# Variants of a helical minibinder against YafL

The surface covered by the binder lay on the NlpC/P60 domain of YafL, a probable endopeptidase from Escherichia coli. It consisted mostly of loops, which presented a tryptophan among polar and charged side chains.

Target sequence: HNITEVAIHRLEQQLGKPYVWGGTRPDKGFDCSGLVFYAYNKILEAKLPRTANEMYHYRRATIVANNDLRRGDLLFFHIHSREIADHMGVYLGDGQFIESPRTGETIRISRLAEPFWQDHFLGARRIL

Starting binder, 64 residues: MSEKMREKLRREIRNYKIERENILEVIKELEEEGETGSDFYRSALAKLNYVKKQIIMNEFILNQ

Predicted complex (target, then binder):
């Protein structure tokens, strides 16, 4: 739980920074998986892969049931594809998650219960 | 089409063009490093194609 709170602290420090496709750096901005890549790979012995879809299929991660979400779980979505996880965020508890959404927007906290996120939700994974 | 809708299209086109340039830069860096066999490189190519199509479509709608 201590390592989880370190990861979440690193994520929360990025609130308000711009979405940048391909970004993994605090000084320039982050895409969805770049934010998680930055926050988690400083902490993990076995590094997460770079893309959301690779993280969704990452064999070191535990599949998490929808009713068992915990702080630090990775949430995956399919925005443009039925089969590919092309978006992601990190669960903060209480129905909230942090995400870097899209070009023109900034890193923010969103609610999983909103219809858009419910309609595109693929599943959750636990690495911490 | 309303002016409000036109403004939305212009904003979307601008954002897609920014994204296109970021993707092109990432592709260039990966190619220079020889890292063209990765899932990340493939996702960059796919995203580039999608973004280009969005720009063409939105510009077509705006110019009607």
């Amino acid at each position: 739980h201590n390592i989880t709170e370190v990861a979440i602290h690193r994520l929360e420090q990025q609130l308000g920074k711009p979405y940048v496709w391909g970004g993994t750096r605090p000084d320039k901005g982050f895409d969805c998986s770049g934010l998680v890549f930055y926050a988690y790979n400083k902490i993990l012995e076995a590094k997460l892969p770079r893309t959301a879809n690779e993280m969704y299929h990452y064999r070191r991660a535990t599949i998490v049931a929808n009713n068992d979400l915990r702080r630090g779980d990775l949430l995956f979505f399919h925005i443009h594809s039925r089969e590919i996880a092309d978006h992601m965020g990190v669960y903060l508890g209480d129905g909230q998650f942090i995400e870097s959404p899209r070009t023109g927007e900034t890193i923010r906290i969103s609610r999983l219960a909103e219809p858009f996120w419910q309609d595109h939700f693929l599943g959750a994974r636990r690495i911490l | 089409m309303s002016e409000k809708m036109r403004e939305k299209l212009r904003r979307e086109i601008r954002n897609y063009k920014i994204e296109r340039e970021n993707i092109l830069e990432v592709i260039k860096e990966l190619e220079e490093e020889g890292e063209t066999g990765s899932d990340f490189y493939r996702s960059a190519l796919a995203k580039l194609n999608y973004v280009k199509k969005q720009i063409i479509m939105n510009e077509f709608i705006l110019n009607q």

Both binder helices met target Trp21. The first also lay against target Thr103, and the second against target Arg50, Thr51 and Glu54. All edits were made in the binder, and each mutant was compared with its parent, the best design up to that point. The structures and binding effects all came from computation rather than measurement.

## The second helix against Trp21 and Glu54 of YafL

The first mutant combined Lys47 to Phe with Tyr50 to Thr. The lysine had rested against target Trp21, while the tyrosine had grazed target His80. The pair was predicted to weaken binding greatly. No reliable pose emerged, so contacts could not explain the loss.

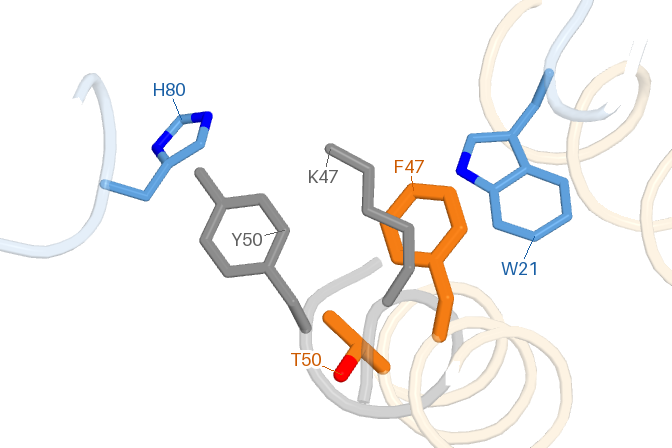
Lys47 to Phe and Tyr50 to Thr near target Trp21 and His80, with old side chains in gray, new ones in orange and target residues in blue. Dashes in these pictures mark polar contacts in a single prediction; a bond that most other predictions lack is treated as absent in the text.

Phe40 to Leu and Lys47 to Ser altered neighbors of target Trp21, of which Phe40 had also met target Arg50 and Thr51. This mutant was predicted to bind more tightly and became the parent. Both new residues kept the old partners. Smaller side chains may have fitted better around the indole ring, although neither edit could be credited alone.

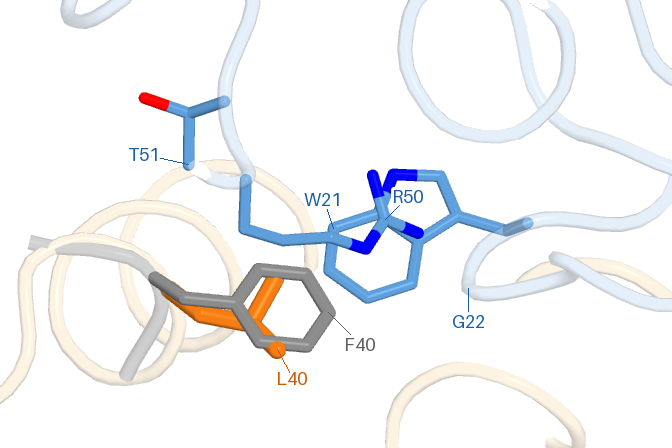
Phe40 to Leu, with target Trp21, Gly22, Arg50 and Thr51.

Asp39 to Ala came with Asn49 to Asp. Asp39 had lain against target Glu54, whereas Asn49 had no stable partner. The edits were predicted to strengthen binding slightly and were carried forward. Ala39 still touched the glutamate and Asp49 remained free of the target, so relief of charge repulsion was a plausible, though unisolated, cause.

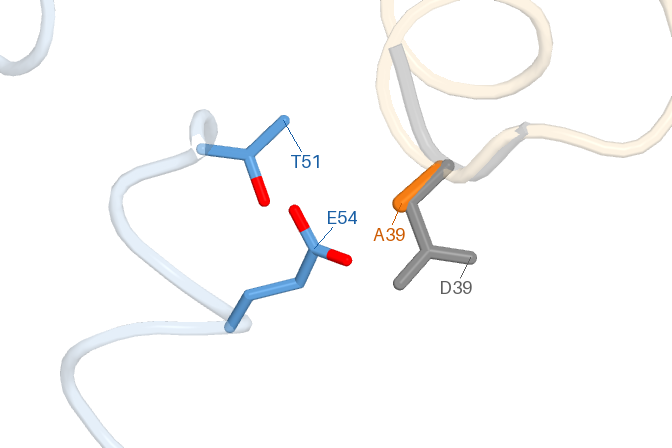
Asp39 to Ala, with target Thr51 and Glu54.

Lys8 to Trp changed a residue outside the interface, and Ser43 to Leu one that had only brushed target Trp21. Slightly tighter binding was predicted, making this the new parent. Leu43 settled against target Trp21 and Thr51, while Trp8 made no lasting contact. The gain probably reflected added nonpolar packing by the leucine.

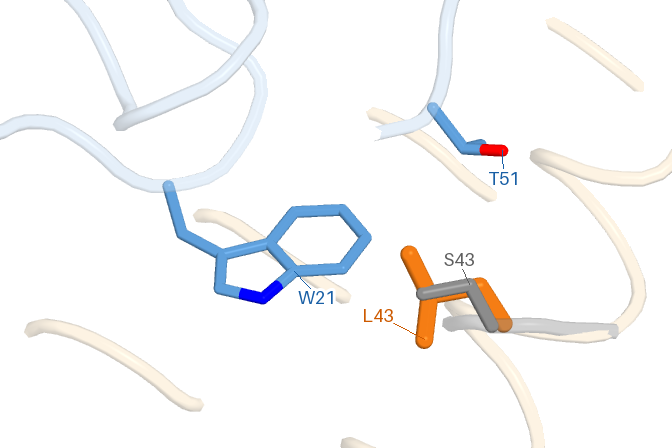
Ser43 to Leu, with target Trp21 and Thr51.

## The site beside Arg50 and Thr51 of YafL

Asn15 to Asp was paired with Leu40 to Tyr. Asn15 had contacted target Thr103, and Leu40 target Trp21, Arg50 and Thr51. The mutant was predicted to bind more weakly. Those contacts persisted and Tyr40 added a hydrogen bond to the arginine, so the contacts offered no clear explanation. Partly burying the new aspartate may have been costly.

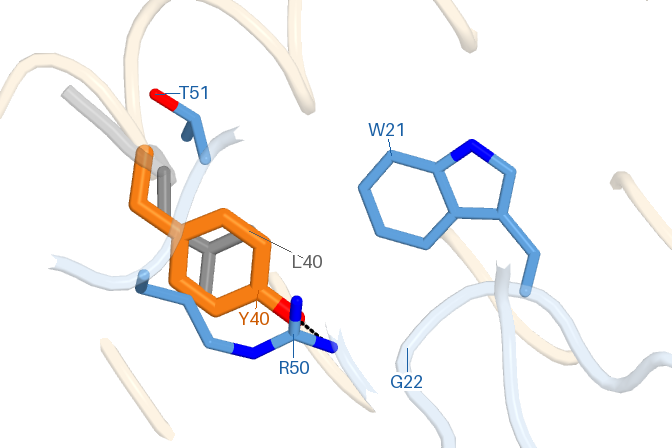
Leu40 to Tyr, with target Trp21, Gly22, Arg50 and Thr51.

Leu40 to Asp and Ala44 to Leu each replaced a residue lying against target Trp21. Binding was predicted to weaken sharply, and the binder could not be placed with confidence. A carboxylate beside the ring, crowding by the larger residue at position 44, or both might have been responsible.

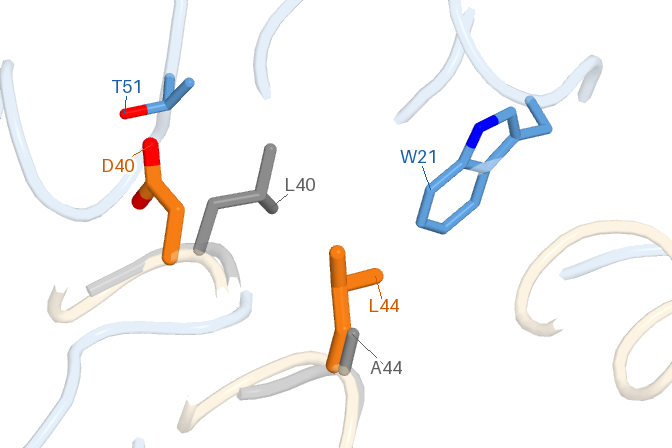
Leu40 to Asp and Ala44 to Leu near target Trp21 and Thr51, with the old binder superimposed on the new pose.

Leu40 to Glu changed the same neighbor of target Trp21, Arg50 and Thr51, alongside Asn63 to Lys away from the interface. This combination was predicted to weaken binding. Glu40 formed a salt bridge with the arginine but lost the other partners. The ion pair perhaps failed to repay the lost packing and the cost of stripping water from the charge.

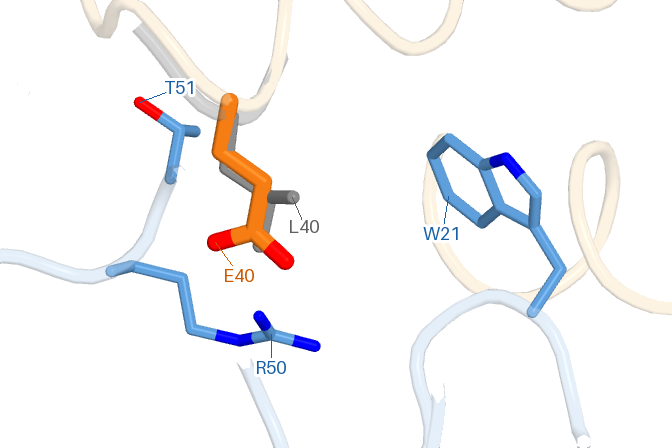
Leu40 to Glu, with target Trp21, Arg50 and Thr51.

## Both helices along the target loops

Leu43 to Ser and Tyr50 to Glu replaced, respectively, a partner of target Trp21 and Thr51 and a marginal neighbor of target His80. The prediction was for slightly weaker binding. Ser43 only skimmed the leucine's partners, while Glu50 leaned on the histidine. Binder Arg11 and Tyr16 gained hydrogen bonds to the target's Gly104 backbone and Arg102, respectively. These gains apparently fell short of replacing the leucine's packing.

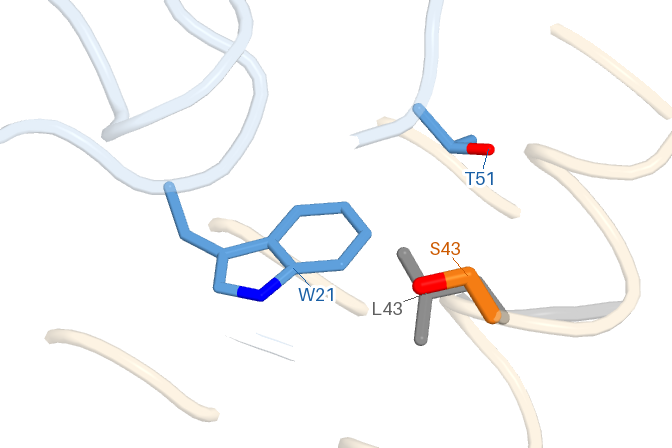
Leu43 to Ser, with target Trp21 and Thr51.

On the first helix, Asn15 to Leu and Val26 to Phe altered residues that had touched target Thr103 and Trp21, respectively. The mutant was predicted to bind far more weakly. Keeping those partners, Leu15 also reached target Gly104 and Phe26 target Gly22. Binder Arg11 hydrogen-bonded to the target's Gly104 backbone, and binder Ser47 to target Trp21. However, binder Ile18 left target Thr103 and binder Leu40 left the tryptophan, suggesting that the new side chains disturbed the fit.

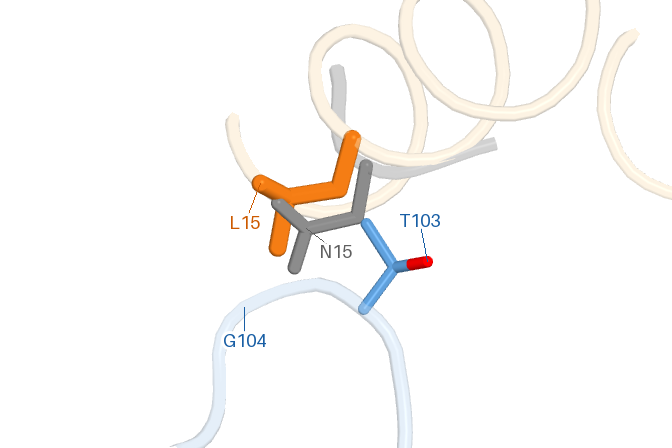
Asn15 to Leu, with target Thr103 and Gly104.

Ala39 to Asp, beside target Glu54, accompanied Leu40 to His, against target Trp21, Arg50 and Thr51. Predicted binding was essentially unchanged, and the parent was retained. Asp39 brought like charges together again, and His40 kept the arginine and threonine but not the tryptophan. The contacts did not explain this tolerance.

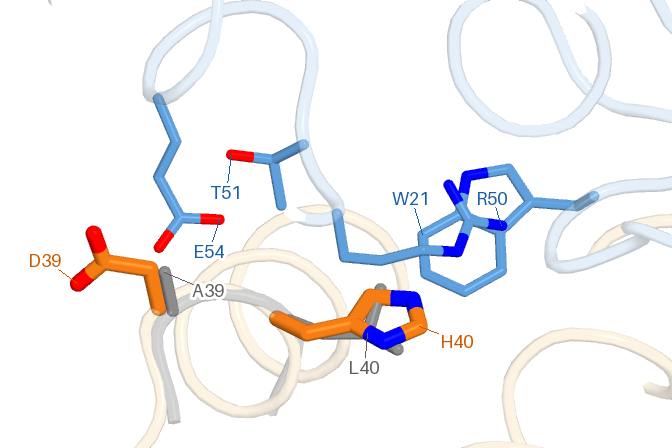
Leu40 to His and Ala39 to Asp, with target Trp21, Arg50, Thr51 and Glu54.

Glu12 to Tyr was combined with Asn22 to Ile. In the parent, Glu12 had formed a salt bridge with target Arg102, and Asn22 had lightly touched target Val20 and Trp21. The edits were predicted to weaken binding substantially. Ile22 pressed against both neighbors, but Tyr12 scarcely reached the arginine and binder Ile18 lost target Thr103. A shift of the helix may have contributed, perhaps compounded by the missing salt bridge.

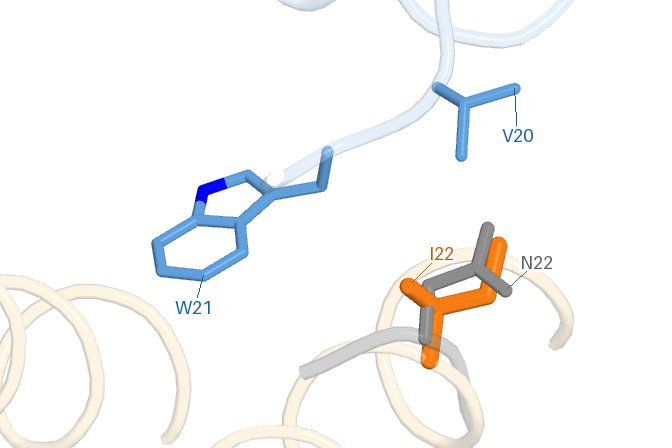
Asn22 to Ile, with target Val20 and Trp21.

Ile18 to Gln changed a contact with target Thr103, and Leu43 to Phe one with target Trp21 and Thr51. Weaker binding was predicted. Gln18 had no persistent partner, Phe43 lay against target Trp21 and Asp86, and binder Leu40 lost the tryptophan. Either the polar glutamine or the bulkier ring could have impaired packing.

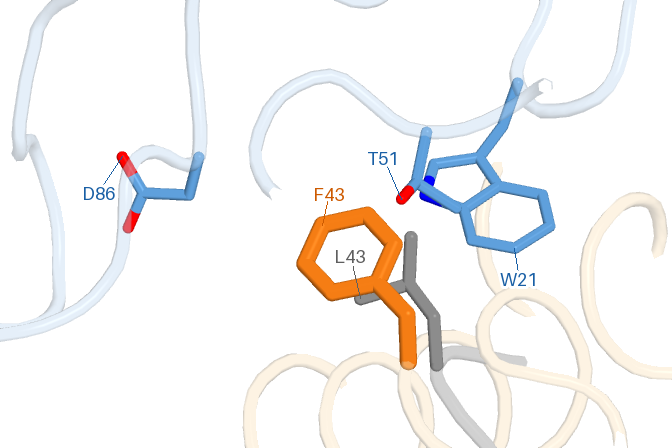
Leu43 to Phe, with target Trp21, Thr51 and Asp86.

Glu12 to Lys reversed the charge paired with target Arg102, while Leu40 to Trp enlarged the residue touching target Trp21, Arg50 and Thr51. The mutant was predicted to bind about as tightly as the parent and was not kept. Lys12 made no stable contact, whereas Trp40 added target Gly22 to the leucine's partners. Binder Asn22 gained contact with target Trp21 as binder Leu43 lost it, and binder Glu19 no longer packed against target Thr103. Gains and losses may have cancelled.

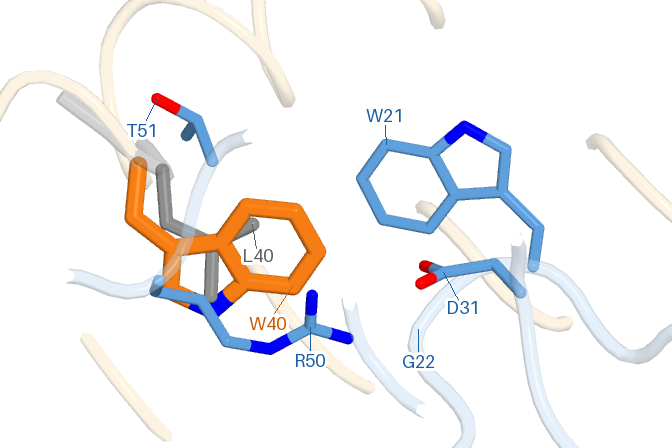
Leu40 to Trp, with target Trp21, Gly22, Asp31, Arg50 and Thr51.

## The periphery

Glu29 to Asp and Phe60 to Glu involved residues with no sustained target contact. Predicted binding hardly changed, and the parent stayed. Neither replacement engaged the target, which probably accounted for the result, although binder Arg11 gained a hydrogen bond to the backbone of target Gly104.

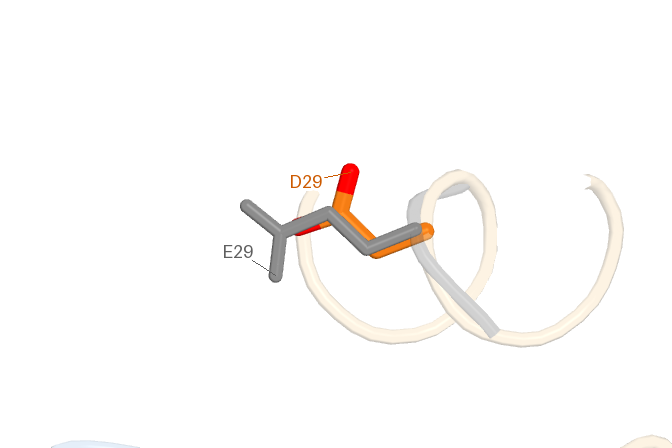
Glu29 to Asp, with no target residue near enough to be drawn.

## The interface as a whole

The best design was the fourth mutant, which carried Lys8 to Trp, Asp39 to Ala, Phe40 to Leu, Ser43 to Leu, Lys47 to Ser and Asn49 to Asp. It was predicted to bind far more tightly than the starting binder, through a confidently modelled interface.

Final sequence: MSEKMREWLRREIRNYKIERENILEVIKELEEEGETGSALYRLALASLDYVKKQIIMNEFILNQ

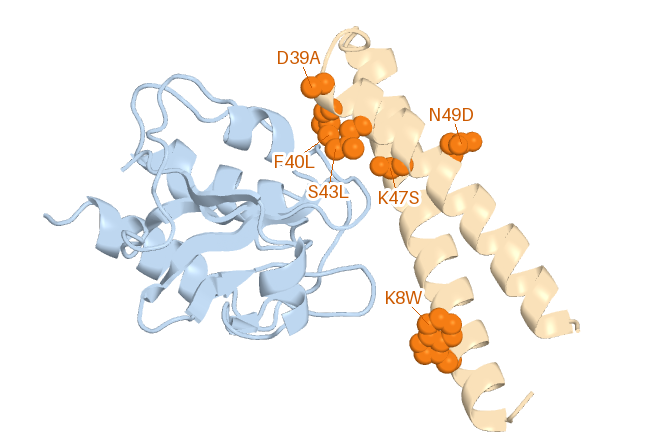
The final complex, with the target in pale blue, the binder in pale orange and side chains that differ from the start as orange spheres.

The predictions favored a binder that surrounded target Trp21 with compact, mostly nonpolar side chains: Ile23, Val26, Leu40, Leu43, Ala44 and Ser47. Leucine was preferred at position 43, while position 40 also tolerated histidine or tryptophan in the combinations tried. On the first helix, Asn15, Ile18 and Glu19 covered target Thr103, with Glu19 supplying a hydrogen bond and also touching the tryptophan. Neutral Ala39 beside target Glu54 and acidic Glu12 beside target Arg102 suited the local charges, though neither appeared essential.

Because edits came in pairs, the features to avoid remained inferences. The predictions disfavored mutants with an acid at position 40, those with bulkier hydrophobic residues at 26, 44 or 47, and those that separated binder position 18 from target Thr103. An added hydrogen bond or salt bridge was no assurance of tighter predicted binding.